The target is a bacterial MIP18 family-like domain-containing protein.

Target sequence: MIQKNQIIEAIKQVYDPEIPVDIYELGLIYEINILPLNNIEVLMTLTSPNCPAADTIPIQIEERIRAIEGVNDVMIHLTFEPPYTTDRMSEAAKLELGFA

Starting minibinder sequence: NQGRPLSPRERASAARDYAIFLRRFRAAVPRRLRGEVDAFRRFILDRIARPDATLRELRRRFRRFQARLEERMR

The two are predicted to dock like this:
């Protein structure tokens, strides 16, 4: 049985190329849903709409989630509504980046 | 926000993403259900092509389709 924590751990292996913090700690993940038939749905954003990594980060997340045993497939939805803000960063990420 | 119309670039991206997913999904379901996947593919790609397409609607229809298929796979 697939658990949300397995998906979160896979996402934590992906980093923003400009910010040395994984994309989960950055708060880029809006939703993680385990769907019928072991399909995974992720709603996410990027730090800006013009991020040069806009194609690569979602592909990296997709690949890592698909590698989880029991996962059939994954769909990543990239959105910029609501807009990203640094308030979404974890406290650990804020500390590491000097915001807290 | 998810209720706003998708931009043309967003609609093209969604069309690609759903088409790729549904091709793989079709291969993973029993043969007796593949016609339903084909019908949903035609439906969702047609909806994505419309200028009033929204992420909220596409996700709602996708979830309902998956739940419906799960019931039929028993």
């Amino acid at each position: 049985m697939i658990q949300k924590n397995q998906i979160i751990e896979a996402i934590k292996q992906v980093y923003d190329p400009e910010i040395p913090v994984d994309i989960y700690e950055l708060g880029l993940i809006y939703e993680i849903n385990i769907l019928p038939l072991n399909n995974i749905e992720v709603l996410m954003t990027l730090t800006s709409p013009n991020c040069p990594a806009a194609d690569t980060i979602p592909i990296q997340i997709e690949e890592r989630i698909r590698a989880i045993e029991g996962v059939n497939d994954v769909m990543i939805h990239l959105t910029f509504e609501p807009p990203y803000t640094t308030d979404r960063m974890s406290e650990a990420a804020k500390l590491e980046l000097g915001f807290a | 926000n998810q209720g706003r119309p998708l931009s043309p670039r967003e609609r093209a991206s969604a069309a690609r993403d759903y088409a790729i997913f549904l091709r793989r999904f079709r291969a993973a379901v029993p043969r007796r259900l593949r016609g339903e996947v084909d019908a949903f593919r035609r439906f969702i790609l047609d909806r994505i092509a419309r200028p009033d397409a929204t992420l909220r609607e596409l996700r709602r229809r996708f979830r309902r389709f998956q739940a419906r298929l799960e019931e039929r796979m028993r």

All structures and binding outcomes described here are computed predictions, not experimental measurements.

## Met73Gln

Met73Gln seems to diminish predicted affinity, so the starting design is retained. Met73, at the end of binder helix 3, rests against target Leu37. With glutamine there, the binder has no reliably modelled position on the target. Glutamine has a similar length but a polar tip, which probably makes it a poorer partner for leucine.

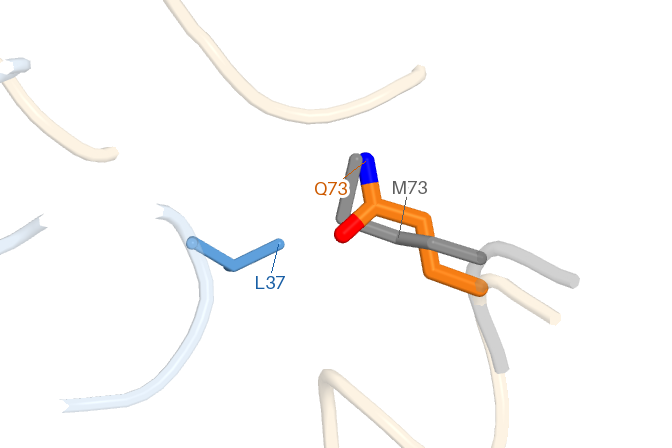
Met73Gln beside target Leu37, with the old side chain in gray, the new one in orange and the target in blue. These views use one predicted model apiece and draw its polar contacts as dashes; the text follows the consensus of the predictions, so the two can differ.

## Ser13Ile and Ala28Lys

The variant carrying Ser13Ile and Ala28Lys is predicted to be strongly affinity-enhancing, and it becomes the best design so far. Both positions lie in binder helix 1. Ala28 only grazes target Asn72, whereas lysine hydrogen-bonds to that residue's backbone and side chain and forms a salt bridge with target Asp73. Neither serine nor isoleucine at position 13 makes a lasting contact here. The reach and charge of lysine are the likelier explanation, although neither substitution is tested alone.

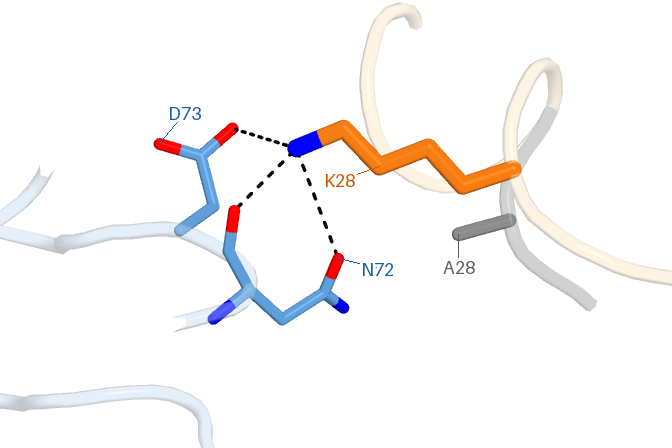
Ala28Lys with target Asn72 and Asp73.

## Leu55Asn and Arg63Tyr

Compared with the best design so far, the variant with Leu55Asn and Arg63Tyr is expected to bind far worse, and it is set aside. In binder helix 3, Leu55 lies against target His77 and Arg63 against target Leu35. The variant cannot be placed with confidence. Asparagine offers less nonpolar surface, and a rigid tyrosine ring may not fit where flexible arginine does, so either could be responsible.

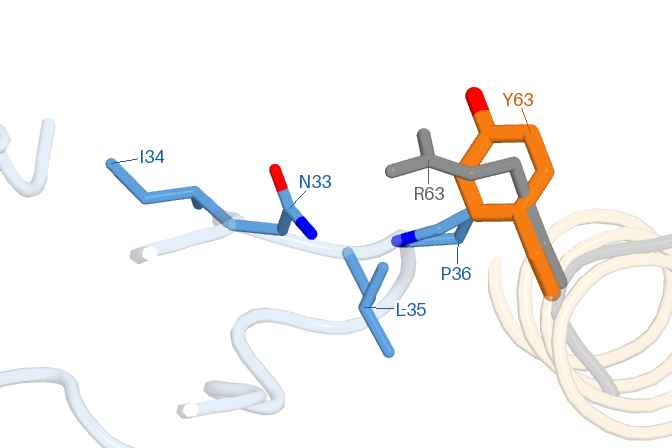
Arg63Tyr, superimposed on the earlier design's pose, with target Asn33, Ile34, Leu35 and Pro36.

## Tyr18Leu and Phe21Gln

In the variant with Tyr18Leu and Phe21Gln, the modelled interaction is greatly weakened, and neither substitution is kept. Both remove rings from binder helix 1: Tyr18 covers target Met75 and His77, while Phe21 sits among target Asn39, Asp73, Val74 and Met75. No dependable complex emerges without them. Flat rings plausibly suit this surface of strands, but the separate cost of each loss is unknown.

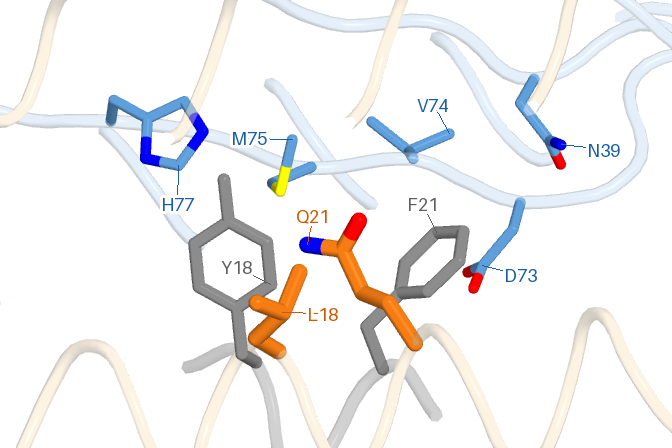
Phe21Gln and Tyr18Leu with target Asn39, Asp73, Val74, Met75 and His77.

## Leu55Pro and Arg59Tyr

With Leu55Pro and Arg59Tyr on the binder, predicted binding is sharply down, and the best design so far stands. Binder Arg59 forms salt bridges with target Glu31 and Glu41 and, like binder Leu55, leans on target His77. The variant's position is uncertain. Tyrosine cannot supply the positive charge, and proline may distort helix 3 as well as alter the fit against the histidine.

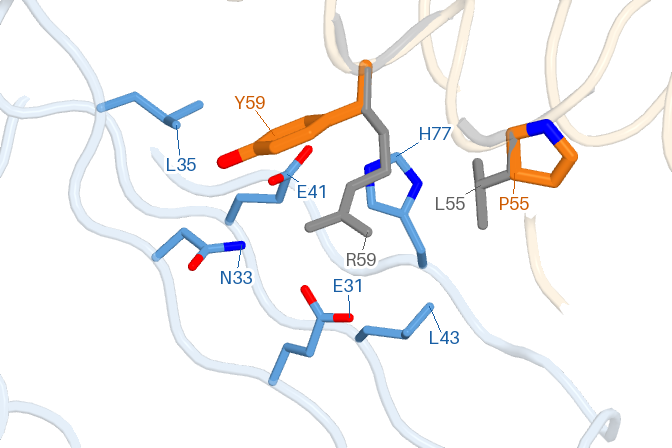
Arg59Tyr and Leu55Pro, overlaid on the earlier design's pose, near target Glu31, Glu41 and His77.

## Gln2Arg and Arg59Lys

Gln2Arg with Arg59Lys appears to lower computed affinity, and the pair is dropped. In the binder's opening loop, position 2 exchanges a hydrogen bond to target Glu31 for a salt bridge and also touches target Leu43, as binder Leu55 now does. Binder Lys59 still pairs with target Glu31 and touches Glu41, but loses the salt bridge to the latter and the contact with target His77. This suggests that arginine's broad guanidinium group offers more than charge alone, though the loop substitution may share in the decline.

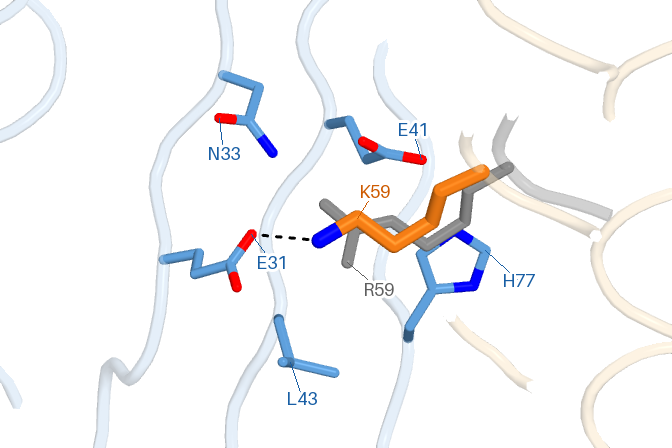
Arg59Lys with target Glu31, Asn33, Glu41, Leu43 and His77.

## Glu70Ile

Glu70Ile is predicted to be strongly affinity-reducing and is not carried forward. Glu70, in binder helix 3, lies against target Pro36 and Leu37. Isoleucine might seem a natural match for these nonpolar residues, yet it leaves the binder without a well-defined placement. The contacts do not explain so large a loss, although a side chain branched near the backbone may fit this helical site poorly.

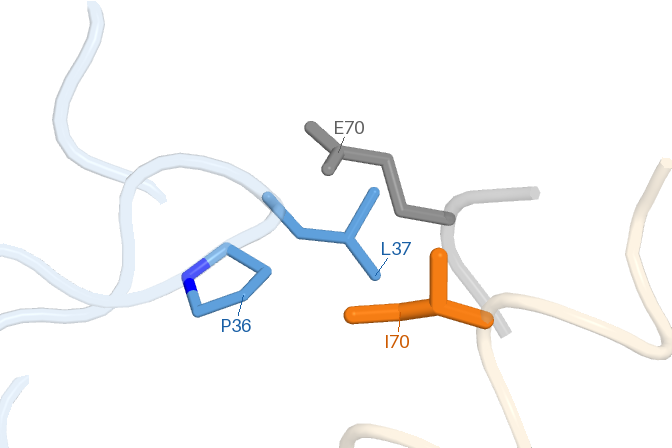
Glu70Ile with target Pro36 and Leu37.

## Phe25Glu and Glu70Arg

Set against the best design so far, the variant with Phe25Glu and Glu70Arg has far worse predicted binding and is discarded. Binder Phe25 in helix 1 and Glu70 in helix 3 both touch target Leu37, and the variant yields no trustworthy arrangement. Replacing a phenyl ring with a carboxylate beside leucine is probably costly, since charged groups resist leaving water. The charge reversal at position 70 may add to the loss.

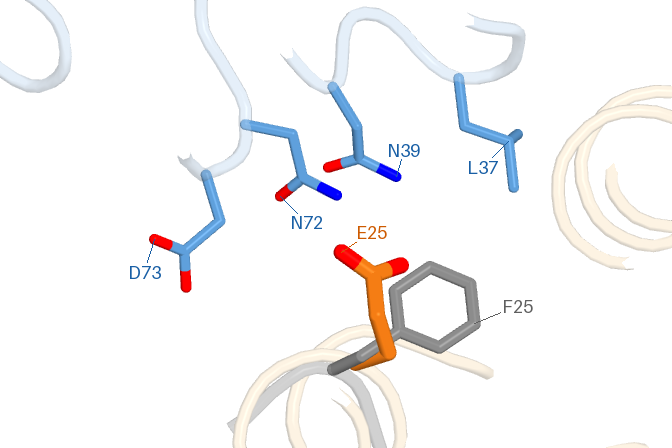
Phe25Glu, placed on the earlier design's pose, with target Leu37, Asn39, Asn72 and Asp73.

## Phe21Tyr and Arg59Asn

In the variant with Phe21Tyr and Arg59Asn, the computed interaction is much weaker, so both are left behind. No reliable new contacts can be assigned. Asparagine is neutral and probably too short to replace arginine between target Glu31 and Glu41. Tyrosine adds a hydroxyl to a ring already surrounded by target Asn39, Asp73, Val74 and Met75, where room may be limited.

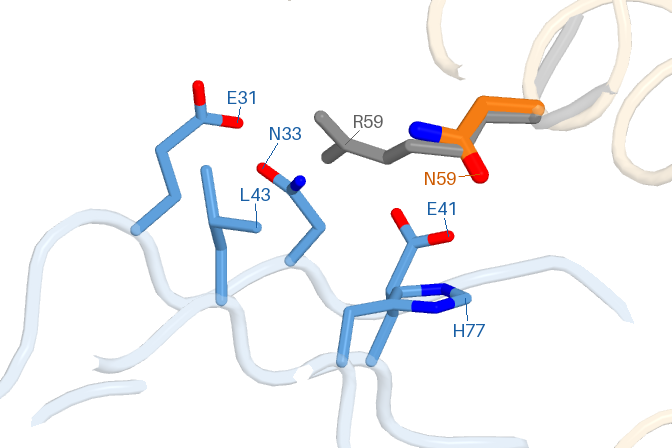
Arg59Asn, superimposed on the earlier design's pose, near target Glu31, Glu41 and His77.

## Asn1Lys and Phe62Val

Asn1Lys and Phe62Val send predicted binding far below that of the best design so far, and neither is retained. Binder Asn1 merely brushes target Glu81 and Pro82, whereas Phe62 in helix 3 presses against target Leu35 and Met75. The variant has no settled position on the target. Valine's shorter reach toward this hydrophobic patch is the more plausible cause, though it is not isolated.

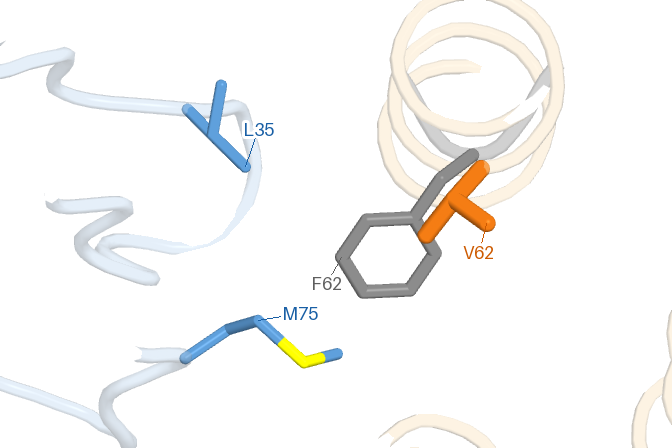
Phe62Val, overlaid on the earlier design's pose, with target Leu35 and Met75.

## Arg59Gly and Met73Trp

Arg59Gly with Met73Trp seems to diminish modelled affinity greatly, and the variant is set aside. Its binding geometry is unresolved. Glycine removes the side chain that engages target Glu31, Glu41 and His77, and it tends to destabilize helices. Tryptophan keeps binder position 73 hydrophobic but may be too bulky beside target Leu37.

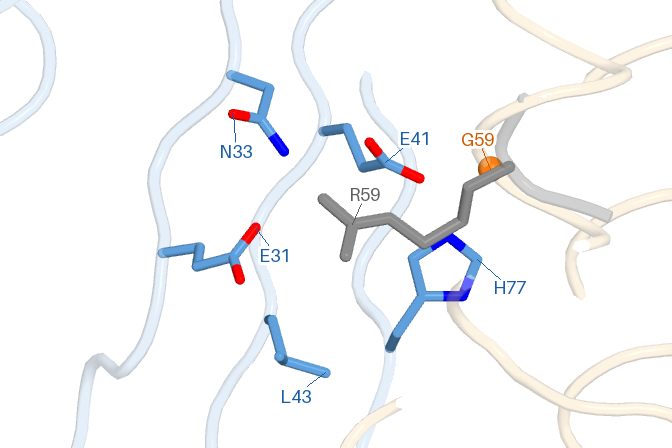
Arg59Gly with target Glu31, Asn33, Glu41, Leu43 and His77.

## Tyr18Gly and Arg59Val

The combination of Tyr18Gly and Arg59Val is computed to be strongly affinity-reducing, leaving the best design so far unchanged. Glycine takes away the ring that covers target Met75 and His77, and valine cannot form salt bridges with target Glu31 and Glu41. No convincing complex is found, perhaps because helices 1 and 3 lose their holds on the same region at once.

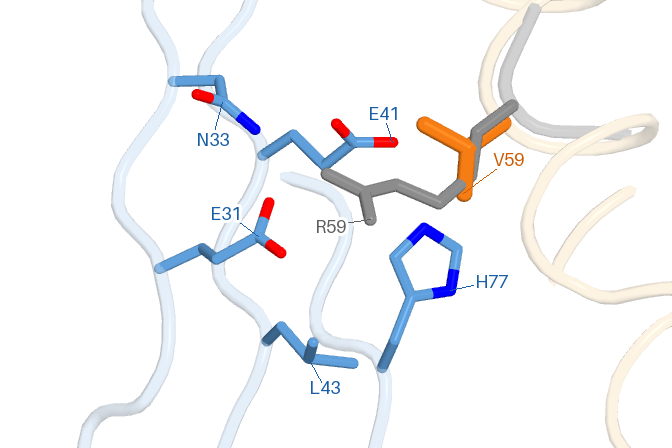
Arg59Val, placed on the earlier design's pose, near target Glu31, Glu41 and His77.

## Tyr18His and Leu69Met

Compared with the best design so far, the variant with Tyr18His and Leu69Met is expected to bind better, and both substitutions are carried forward. Binder His18 keeps a ring against target Met75 but gives up target His77. Met69 in helix 3, like the leucine before it, only skims target Leu37.

Elsewhere, binder Ile13 now rests on target Leu78, while binder Gln66 loses its packing against target Leu35 and Asn39. These mixed changes do not clearly explain the gain, but they suggest that position 18 need not reach target His77.

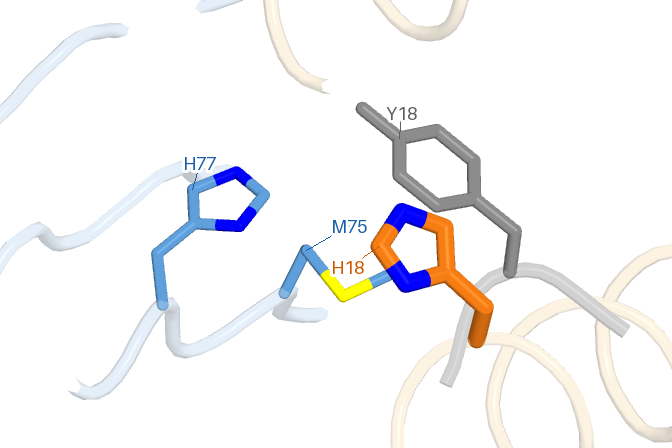
Tyr18His with target Met75 and His77.

## Arg63Glu

In the Arg63Glu variant, the predicted interaction is greatly weakened, so arginine stays. In the best design so far, this helix 3 residue lies along target Leu35 and forms a salt bridge with target Glu41. With glutamate, the binder can no longer be positioned reliably. Because the substitution is made alone, the loss belongs to this position, and it most likely reflects attraction to the target's carboxylate turning into repulsion.

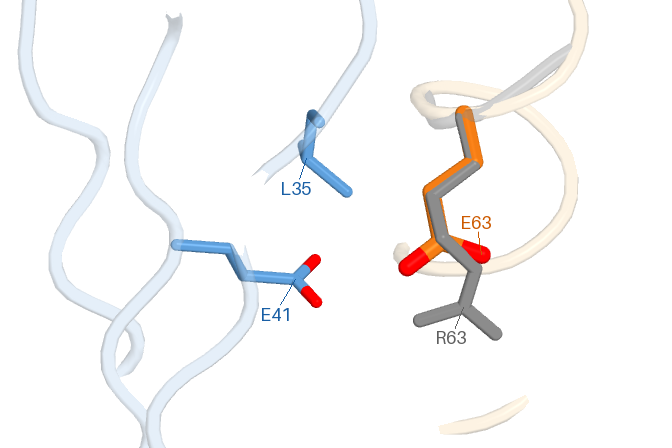
Arg63Glu, superimposed on the earlier design's pose, with target Leu35 and Glu41.

## Arg4Met and Phe25Tyr

With Arg4Met and Phe25Tyr on the binder, computed binding is down, and the pair is not kept. Each new residue preserves its predecessor's contact, Met4 in the loop with target Glu81 and Tyr25 with target Leu37. Elsewhere, binder Gln2 moves its hydrogen bond from target Glu31 to the backbone of Glu81, and binder Arg63 leaves target Leu35 while gaining a salt bridge with target Glu31. These exchanges offer no clear explanation, though lost charge near a glutamate or added polarity near a leucine could matter.

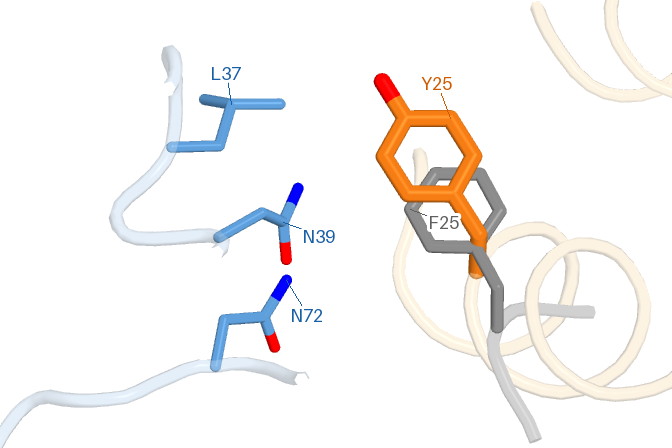
Phe25Tyr with target Leu37, Asn39 and Asn72.

## Arg24Lys and Arg59Asn

Arg24Lys with Arg59Asn appears to cut predicted affinity severely, and both are dropped. Arg24 in binder helix 1 forms salt bridges with target Glu62 and Asp73, close to the like charge of target Arg66. Lysine preserves that positive charge, whereas asparagine at position 59 removes the one facing target Glu31 and Glu41. The variant's contacts cannot be established. Every variant lacking binder Arg59 fares worse, which points to that residue, although it is never replaced alone.

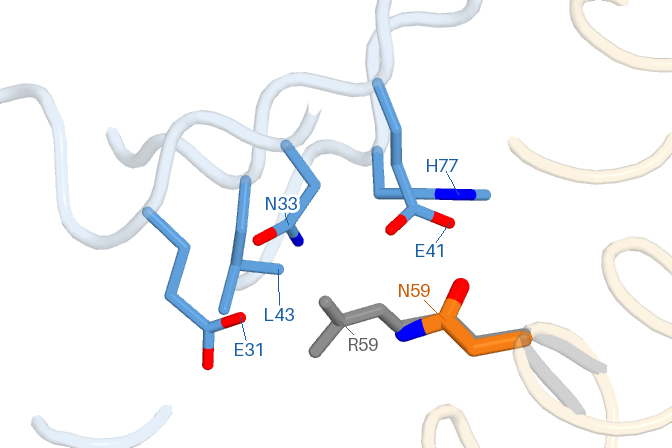
Arg59Asn, overlaid on the earlier design's pose, near target Glu31, Glu41 and His77.

## Gln66Leu

Set against the best design so far, the Gln66Leu variant has far better predicted binding and takes its place. Gln66 in binder helix 3 touches target Pro36 and hydrogen-bonds to target Asn39. Leucine gives up that bond and nestles against target Leu35, Pro36 and Asn39. Binder Glu70 also gains a hydrogen bond to the backbone of target Leu37, while binder Arg24 loses its salt bridge with target Glu62.

Here a single substitution accounts for the gain. Covering this largely nonpolar patch is apparently worth more than a hydrogen bond that water could also supply.

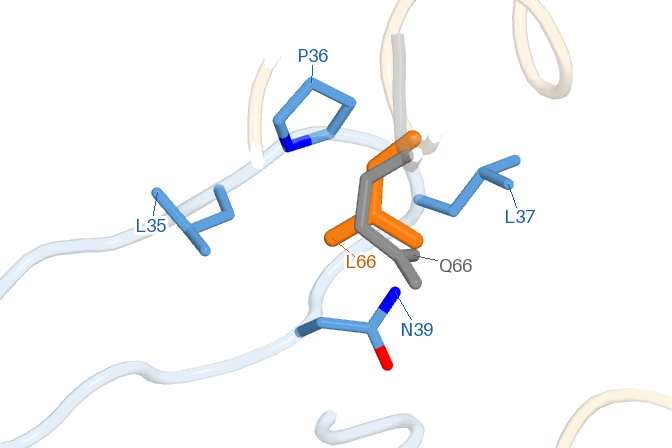
Gln66Leu with target Leu35, Pro36, Leu37 and Asn39.

## Arg16Tyr and Phe62His

In the variant with Arg16Tyr and Phe62His, the modelled interaction is weakened, and neither substitution is adopted. Arg16 in binder helix 1 forms a salt bridge with target Asp55, whereas tyrosine finds no steady partner. Binder His62, smaller and more polar than phenylalanine, keeps target Met75 but loses Leu35. Binder Arg24 regains its salt bridge with target Glu62, while binder Arg9 loses its hydrogen bond to the backbone of target Pro49. Either the lost charge pairing or the reduced hydrophobic cover could underlie the decline.

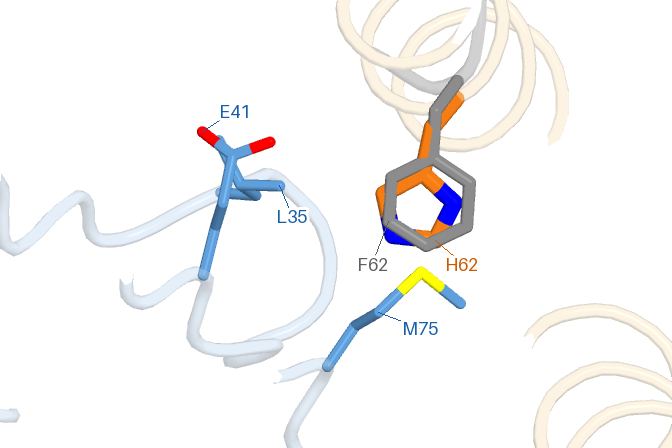
Phe62His with target Leu35, Glu41 and Met75.

## The final design

The best design overall is the Gln66Leu variant, which also carries Ser13Ile, Tyr18His, Ala28Lys and Leu69Met. It is predicted to bind far better than the starting design, and its interface is modelled with confidence.

Final minibinder sequence: NQGRPLSPRERAIAARDHAIFLRRFRAKVPRRLRGEVDAFRRFILDRIARPDATLRELRRRFRRFLARMEERMR

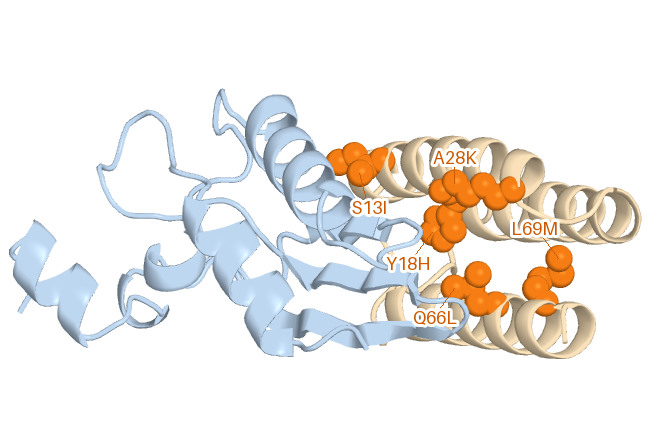
The whole final complex, with the target in pale blue, the binder in pale orange and the side chains that differ from the start as orange spheres.

## What the target wants from a binder

The predictions favor nonpolar cover over target Leu35, Pro36, Leu37 and Met75. Binder Phe21, Phe25, Phe62, Leu66 and Met73 supply it, with the most direct evidence for leucine at 66 and methionine at 73. Binder position 18 accommodates a histidine or tyrosine ring, and Ile13 extends the packing to target Leu78.

Around this core, they favor long, positively charged side chains facing the target's carboxylates. Binder Arg59 meets target Glu31 and Glu41, binder Arg63 meets target Glu41, binder Arg24 and Lys28 meet target Asp73, and binder Arg16 meets target Asp55.

In the binder, the predictions argue against a negative charge at 63, glutamine at 73 and isoleucine in place of Glu70, the last showing that added hydrophobicity does not help everywhere. Less directly, because the evidence comes from paired substitutions, they also argue against replacing Arg59 and against making the phenylalanines at 21, 25 and 62 smaller or more polar.